# Swapping residues in an antibody Fv designed against a RelE/ParE toxin

The target is a bacterial RelE/ParE family toxin of a type II toxin-antitoxin system.

Target sequence: MKIMDGQTDVSSLADLGSVAVRLLCSGDFTALATQFGYALAYDRDPAVAIREELALSLSDLGASTLGPPPDQLPSVSYFEPNDTRLFALVEQYIPTDRTGHVLLELIVSSQGADKHVVLEQISAAA

Starting Fv, numbered sequentially along each chain: VH: EVQLVESGGGLVQPGRSLRLSCTASGFPSFPRIVSWVRQAPGKGLEWVAEILKLKIYTHTEYAESVKGRFTISRDDSKSIVYLQMNSLRTEDTALYYCTRGVKIPHDDPNSPAAKMDVWGKGTTVTVSS VL: DIQMTQSPSSVSASVGDRVTITCRASQSVDKFVNWYQQKPGKAPKLLIYAADNLESGVPSRFSGSGSGTDFTLTISSLQPEDFASYFCQQSYEYPRTFGGGTKVEME

Modelled complex:
Amino acid sequence: MKIMDGQTDVSSLADLGSVAVRLLCSGDFTALATQFGYALAYDRDPAVAIREELALSLSDLGASTLGPPPDQLPSVSYFEPNDTRLFALVEQYIPTDRTGHVLLELIVSSQGADKHVVLEQISAAA
Amino acid sequence: EVQLVESGGGLVQPGRSLRLSCTASGFPSFPRIVSWVRQAPGKGLEWVAEILKLKIYTHTEYAESVKGRFTISRDDSKSIVYLQMNSLRTEDTALYYCTRGVKIPHDDPNSPAAKMDVWGKGTTVTVSS
Amino acid sequence: DIQMTQSPSSVSASVGDRVTITCRASQSVDKFVNWYQQKPGKAPKLLIYAADNLESGVPSRFSGSGSGTDFTLTISSLQPEDFASYFCQQSYEYPRTFGGGTKVEME
């Protein structure tokens, strides 16, 4: 997803994170993949890859389901200028039906004047 | 079941090198956070090194006592984490554990907050003349 | 580096006793302290993470509390399998650091 210069503030990036979290929590992997892609899909269909990684993360936690989208906004951090073109990281911990969380991560990268948001990873967390 | 198995320990003279291996099996996916923790005979636990792997980002950290001598690395295709130990000293004598880290929720994405929830049985390194 | 000062270094106790172990950080570590149990000849086992969260499969007689610099592990009624060494660990910043340990042994 390409974003504009007026969309790189903390509030705008957190709102994008909330959209991604809502789509993951509702199981709309096709919409999540269409809007954000998935950096770890590799050779797989991105929607299938997202579904598989969520299932692996839940299995690692001994959990079966995600809880509802949290009320807290996603966390945003900015990278100092670097040679990887990384601009920002957006994170949300999502409760499960057990004590553990699923972590959703968006990465924002720079390419010239343009910024691009992609789903970086879905993983198990405490 | 999930398992971490360390290997490559042994008896070695000061100034020599060893490479430890940590083989992961039974995990739904290869651990993103792996640490080495050592325990000298009759002593407590000392964190030594850690590797965190994301697709576009690899991060390593070292205890000051081993920085410049030890290198942590991983081979995801083999599900192995390595600890290359160079210029070994007698104070490096210990039982070396590998352990999986799991991120603890934090409002700072750069926080290292994690728990070590899976441990191997360890491999013994003895550095002696 | 953040130093973790653990006390007592050892405790003699009987089955059924309440055991309290404390850990003090040299600076605030928020709630990011984990507790581990280690039996002789065995690897450490996680008991408590982030000060007060019980790890899955750990008996409810174990509990943790604290934030900032002062942390406590409590065993409400000591069982025979609880005779072991206990370590706190801060996970607030690198390098990760452990307390010196507390040996809980049979009186």
């Amino acid at each position: 997803m390409k974003i504009m210069d007026g969309q790189t503030d903390v509030s705008s990036l957190a709102d994008l994170g909330s959209v991604a979290v809502r789509l993951l929590c509702s199981g709309d992997f096709t919409a999540l993949a269409t809007q954000f892609g998935y950096a770890l899909a590799y050779d797989r269909d991105p929607a299938v890859a997202i579904r598989e990684e969520l299932a692996l993360s839940l299995s690692d936690l001994g959990a079966s389901t995600l809880g509802p989208p949290p009320d807290q906004l996603p966390s945003v951090s900015y990278f100092e200028p670097n040679d990887t073109r990384l601009f920002a990281l957006v994170e949300q911990y999502i409760p499960t039906d057990r004590t553990g969380h699923v972590l959703l991560e968006l990465i924002v990268s720079s390419q010239g004047a343009d910024k691009h948001v992609v789903l970086e990873q879905i993983s198990a967390a405490a | 079941e999930v398992q971490l198995v360390e290997s490559g320990g042994g008896l070695v003279q000061p100034g020599r090198s060893l490479r430890l291996s940590c083989t992961a099996s039974g995990f739904p996916s290869f651990p993103r956070i792996v640490s080495w923790v050592r325990q000298a005979p009759g002593k407590g636990l000392e964190w030594v090194a850690e590797i965190l792997k994301l697709k576009i980002y690899t991060h390593t950290e070292y205890a000051e006592s081993v920085k410049g001598r030890f290198t942590i690395s991983r081979d995801d295709s083999k599900s192995i984490v390595y600890l290359q130990m160079n210029s070994l000293r007698t104070e490096d004598t210990a039982l070396y554990y590998c352990t999986r880290g799991v991120k603890i929720p934090h409002d700072d994405p750069n926080s290292p907050a994690a728990k070590m929830d899976v441990w191997g049985k360890g491999t013994t390194v003895t550095v002696s003349s | 580096d953040i130093q973790m000062t653990q006390s007592p270094s050892s405790v003699s106790a009987s089955v059924g006793d309440r055991v309290t172990i404390t850990c003090r950080a040299s600076q605030s570590v928020d709630k990011f302290v984990n507790w581990y149990q280690q039996k002789p000849g065995k690897a450490p086992k996680l008991l408590i993470y982030a000060a007060d969260n019980l790890e899955s499969g750990v008996p409810s007689r174990f509990s943790g509390s604290g934030s900032g610099t002062d942390f406590t592990l409590t065993i409400s009624s000591l069982q025979p399998e609880d005779f072991a060494s206990y370590f706190c660990q801060q996970s607030y910043e690198y390098p990760r650091t452990f307390g010196g340990g507390t040996k809980v042994e049979m009186e």

Every structure and outcome here is a computed prediction, and none comes from measurement.

## 1. Heavy-chain Ile56Ser

With Ile56Ser, predicted binding is much stronger than for the starting design. In CDR-H2, the isoleucine rests against target Ile107, whereas serine hydrogen-bonds to target Glu120 through both backbone and side chain. Two hydrogen bonds disappear, from heavy-chain Arg32 to target Gln121 and from heavy-chain Lys55 to the backbone of target Ala39. A small polar residue beside the glutamate apparently more than repays that loss. This mutant becomes the parent, the design on which further swaps are made and judged.

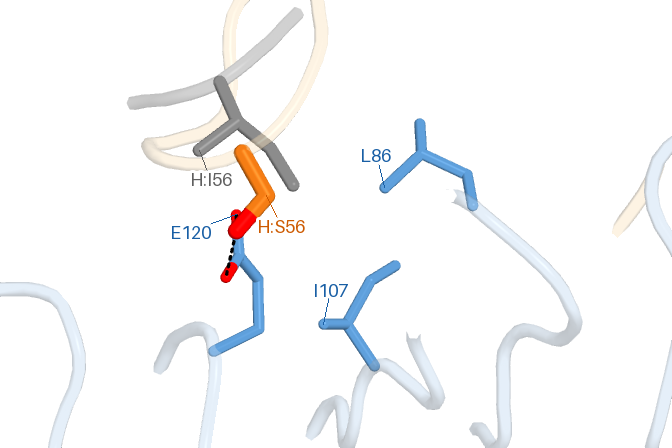
Heavy-chain Ile56Ser near target Leu86, Ile107 and Glu120, with the old side chain gray, the new one orange and target residues blue. Throughout, dashed lines are the polar contacts of just the one model drawn; a bond that most other predictions lack is treated as absent in the text.

## 2. Heavy-chain Lys103Asn

Lys103Asn is predicted to be severely damaging, and the parent stays. This CDR-H3 lysine forms a salt bridge with target Glu91, lies against target Leu103 and shares a backbone hydrogen bond with target Ala126. The mutant cannot be placed reliably on the toxin, so its contacts are unknown. Asparagine lacks both the reach and the charge of lysine, and either could matter.

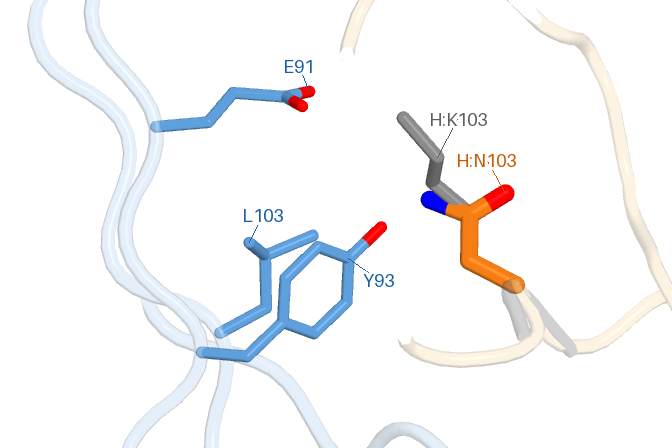
Heavy-chain Lys103Asn overlaid on the parent's pose, with target Glu91, Tyr93 and Leu103.

## 3. Heavy-chain Val102Leu

Val102Leu is computed to be favorable and is carried forward. Valine at this CDR-H3 position touches target Ala125, while leucine reaches target Ala124 as well. The longer nonpolar side chain probably covers more of the small hydrophobic patch that these alanines present on a strand.

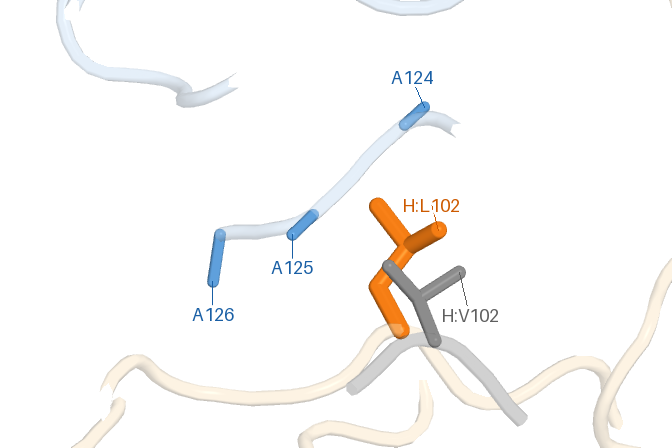
Heavy-chain Val102Leu beside target Ala124, Ala125 and Ala126.

## 4. Light-chain Tyr49Ala

Predicted binding is weaker with Tyr49Ala, so the parent keeps its tyrosine. Although it belongs to the framework, the tyrosine leans on target Ala126, the last residue of that chain. Alanine makes no lasting contact, which suggests that a large side chain is needed to span the gap.

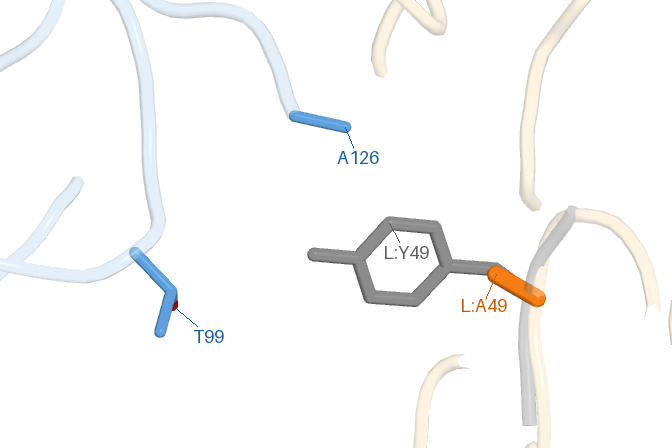
Light-chain Tyr49Ala with target Thr99 and Ala126.

## 5. Heavy-chain Arg32Tyr

The CDR-H1 swap Arg32Tyr is predicted to be highly deleterious and is dropped. In the parent, arginine makes a salt bridge to target Glu105 and a hydrogen bond to target Ser123. No trustworthy bound arrangement emerges for the mutant. A likely reason is that a rigid, neutral ring cannot replace a flexible, positive side chain facing a carboxylate.

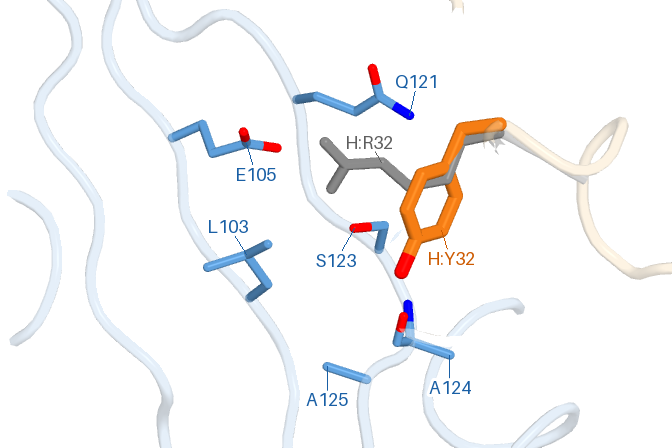
Heavy-chain Arg32Tyr superimposed on the parent's pose, among target residues including Glu105, Gln121 and Ser123.

## 6. Heavy-chain Ser56Gln

Ser56Gln is computed to be unfavorable, and serine remains. Glutamine preserves both kinds of hydrogen bond to target Glu120 and also presses against it, but neighboring heavy-chain Lys55 loses contact with target Tyr42. Hydrogen bonding alone therefore seems insufficient here; the small size of serine may help the loop settle.

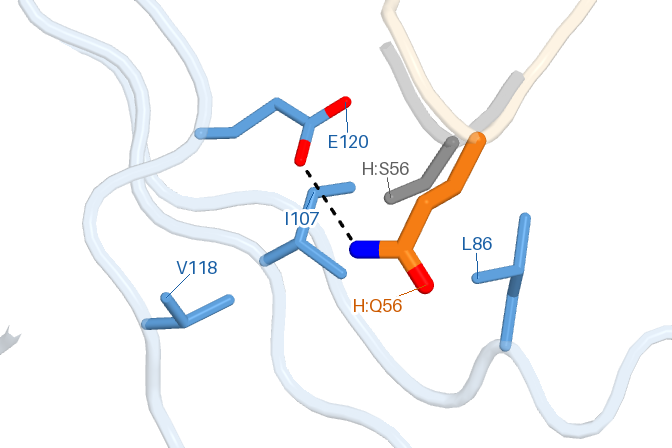
Heavy-chain Ser56Gln with target Leu86, Ile107, Val118 and Glu120.

## 7. Heavy-chain Pro105Leu

Pro105Leu makes predicted binding far weaker and is not kept. The proline, in CDR-H3, nestles among target Tyr93, His101 and Ala126. The leucine mutant's placement is too uncertain to read contacts from. Because proline restricts the backbone as well as offering a compact nonpolar surface, the swap may cost both loop shape and fit.

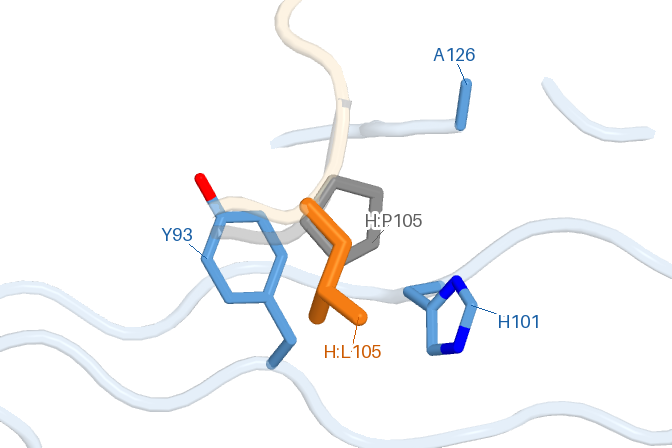
Heavy-chain Pro105Leu with target Tyr93, His101 and Ala126.

## 8. Heavy-chain Leu52Asp + Leu54Arg

Together, Leu52Asp + Leu54Arg are predicted to be beneficial, and this CDR-H2 mutant becomes the parent. Heavy-chain Leu54 lies against target Glu105 and Glu120, an awkward setting for a hydrocarbon. Arginine instead forms a salt bridge with target Glu105. Heavy-chain position 52 has no persistent target contact before or after, and a hydrogen bond from heavy-chain Ser29 to target Glu53 is lost. The new charge pair is a plausible source of the gain, but neither swap is tested alone.

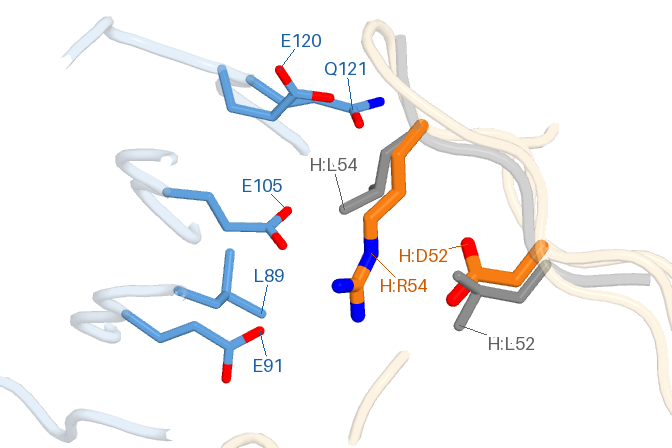
Heavy-chain Leu52Asp + Leu54Arg, with target residues including Glu91, Glu105 and Glu120.

## 9. Light-chain Tyr49Trp

Tyr49Trp is predicted to be neutral, leaving the parent in place. Tryptophan meets target Ala126 as tyrosine does, and heavy-chain Tyr57 picks up a contact with target Ile107. Taken with the alanine mutant, this suggests that either aromatic side chain supplies enough reach.

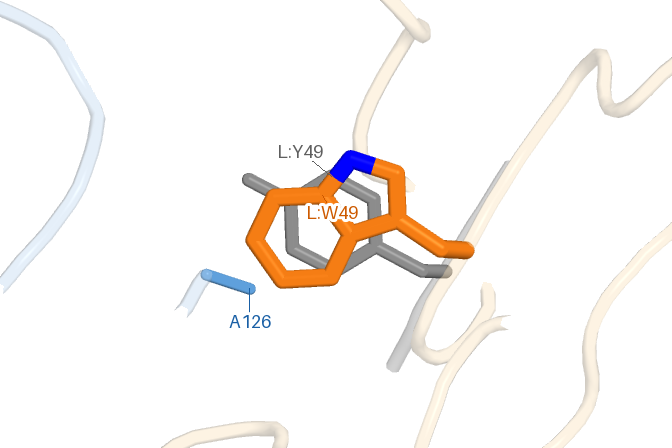
Light-chain Tyr49Trp next to target Ala126.

## 10. Heavy-chain Pro28Arg + Asn110Leu

For Pro28Arg + Asn110Leu, predicted binding is weaker, and neither swap is kept. In CDR-H1, proline sits against the target's helical residues Leu56, Ser59 and Asp60. Arginine retains the first two and hydrogen-bonds to that serine, but leaves the aspartate. In CDR-H3, asparagine only grazes target Ser77, while leucine settles against target Ser77 and Phe79.

Heavy-chain Tyr57 also gains contact with target Ile107, and heavy-chain Asp108 a hydrogen bond to target Ser77. These mostly added contacts do not explain the decline. Losing proline's rigidity might, but the two swaps cannot be separated.

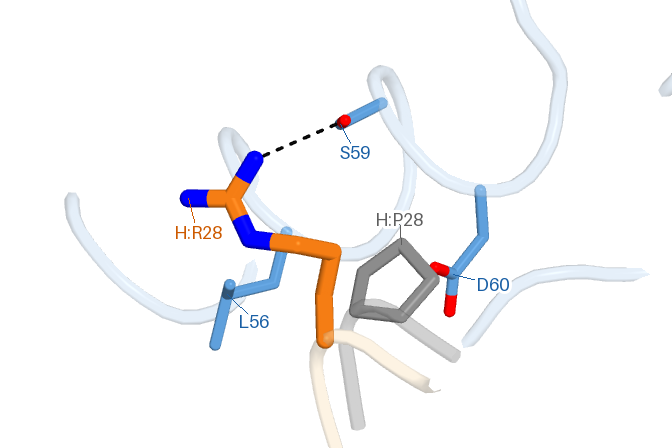
Heavy-chain Pro28Arg with target Leu56, Ser59 and Asp60.

## 11. Heavy-chain His106Ser

Predicted binding is essentially unchanged by His106Ser, so the parent stands. Histidine and serine both merely brush target Ser75 and Tyr93. This CDR-H3 side chain appears to contribute little, despite following the sensitive heavy-chain Pro105.

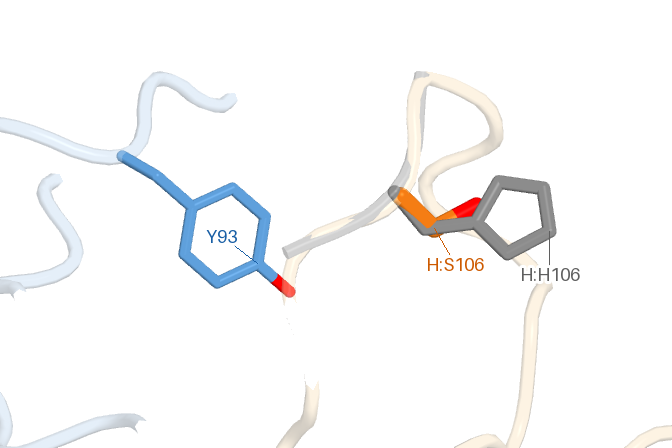
Heavy-chain His106Ser near target Tyr93.

## 12. Heavy-chain Ser56Gly + Tyr57Phe

The pair Ser56Gly + Tyr57Phe is computed to be unfavorable and is set aside. Glycine keeps the backbone hydrogen bond to target Glu120 but has no side chain to make the other. Phenylalanine holds the tyrosine's contacts with target Phe79 and Leu86 and adds target Ile107. The missing serine hydroxyl is a reasonable suspect, though glycine's flexibility or the missing tyrosine hydroxyl could also contribute.

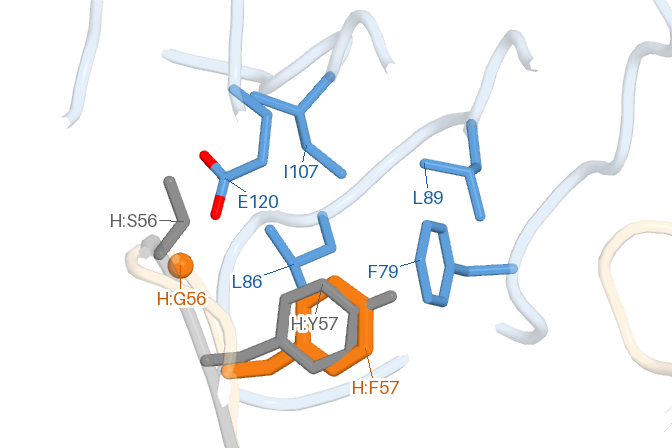
Heavy-chain Ser56Gly + Tyr57Phe, with target residues including Phe79, Leu86, Ile107 and Glu120.

## 13. Heavy-chain His106Val + Asp108Tyr

His106Val + Asp108Tyr is predicted to be tolerated, without a gain that would displace the parent. Both CDR-H3 positions stay peripheral: valine skims target Gln72 and Tyr93, and tyrosine, like the aspartate, skims target Ser75.

Nearby, heavy-chain Lys103 trades its salt bridge with target Glu91 for contact with target Tyr93. Heavy-chain Asp107 loses its backbone hydrogen bond to target Ser75, and heavy-chain Pro109 its contact with target Glu91. That these changes cost so little suggests the Lys103Asn penalty involves more than a lost salt bridge.

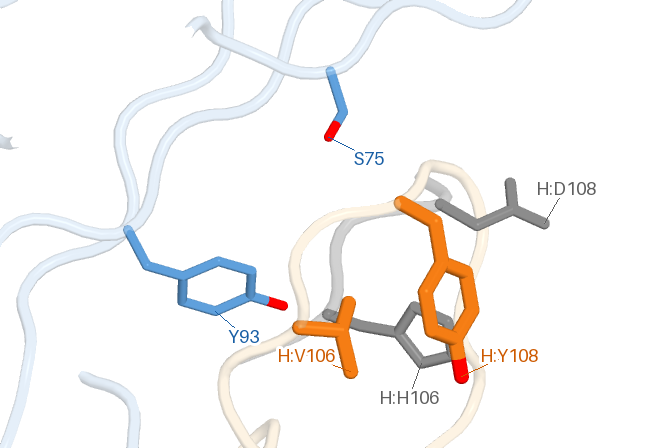
Heavy-chain His106Val + Asp108Tyr with target Ser75 and Tyr93.

## 14. Heavy-chain Asp108Arg

The charge reversal Asp108Arg is predicted to be neutral and is not adopted. Aspartate only just reaches target Ser75, and arginine finds no stable partner on the toxin. Heavy-chain Asp107 and Pro109 lose the same contacts as in the previous mutant, while heavy-chain Asn110 gains contact with target Leu89 and a backbone hydrogen bond to target Glu91. These shifts may offset one another.

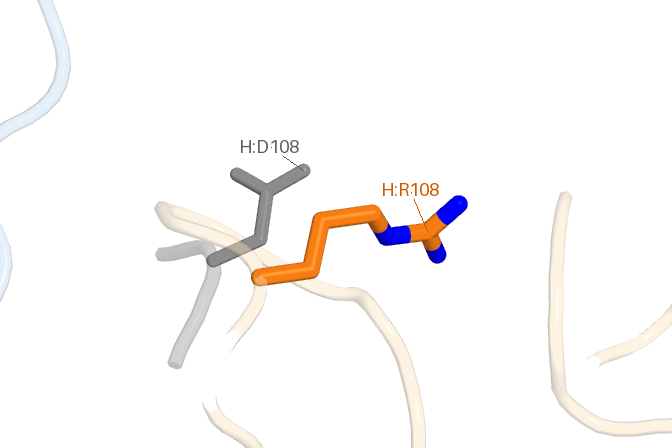
Heavy-chain Asp108Arg, with no target residue close enough to draw.

## What the predictions favor for this target

The best design overall is mutant 8, which carries heavy-chain Leu52Asp + Leu54Arg + Ile56Ser + Val102Leu. Its predicted binding is much stronger than that of the starting design, and its interface is modelled with confidence.

Final Fv: VH: EVQLVESGGGLVQPGRSLRLSCTASGFPSFPRIVSWVRQAPGKGLEWVAEIDKRKSYTHTEYAESVKGRFTISRDDSKSIVYLQMNSLRTEDTALYYCTRGLKIPHDDPNSPAAKMDVWGKGTTVTVSS VL: DIQMTQSPSSVSASVGDRVTITCRASQSVDKFVNWYQQKPGKAPKLLIYAADNLESGVPSRFSGSGSGTDFTLTISSLQPEDFASYFCQQSYEYPRTFGGGTKVEME

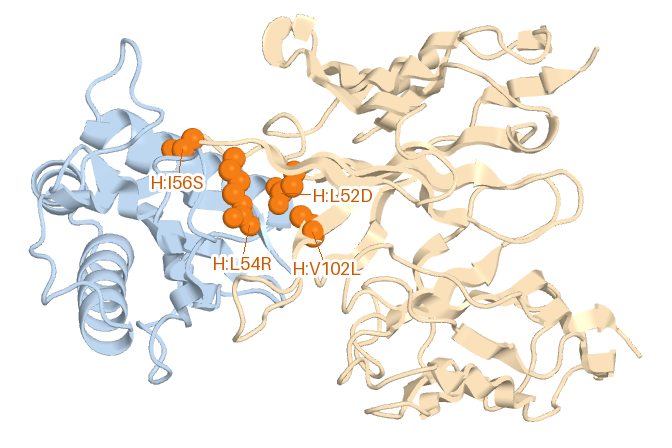
The whole final complex, with the target pale blue, the binder pale orange and side chains that differ from the start as orange spheres.

The predictions favor long, positive side chains facing the toxin's acidic residues. Heavy-chain Arg32 and Arg54 pair with target Glu105, heavy-chain Lys103 with target Glu91, and the untested heavy-chain Arg100 with target Asp60. Opposite target Glu120, they favor a small hydrogen-bond donor, serine, at heavy-chain position 56.

Around these polar contacts, they favor close nonpolar fits near the target's C-terminus: leucine at heavy-chain 102, proline at heavy-chain 105 and an aromatic residue at light-chain 49. Heavy-chain Pro28, Tyr57 and Pro109 provide further packing, though no mutant isolates their contributions.

The swaps to avoid most, by prediction, are heavy-chain Arg32Tyr, Lys103Asn and Pro105Leu, along with a return to isoleucine at heavy-chain 56. Glutamine there and alanine at light-chain 49 are also disfavored. Heavy-chain positions 106 and 108 accept the varied side chains tried, but none improves predicted binding.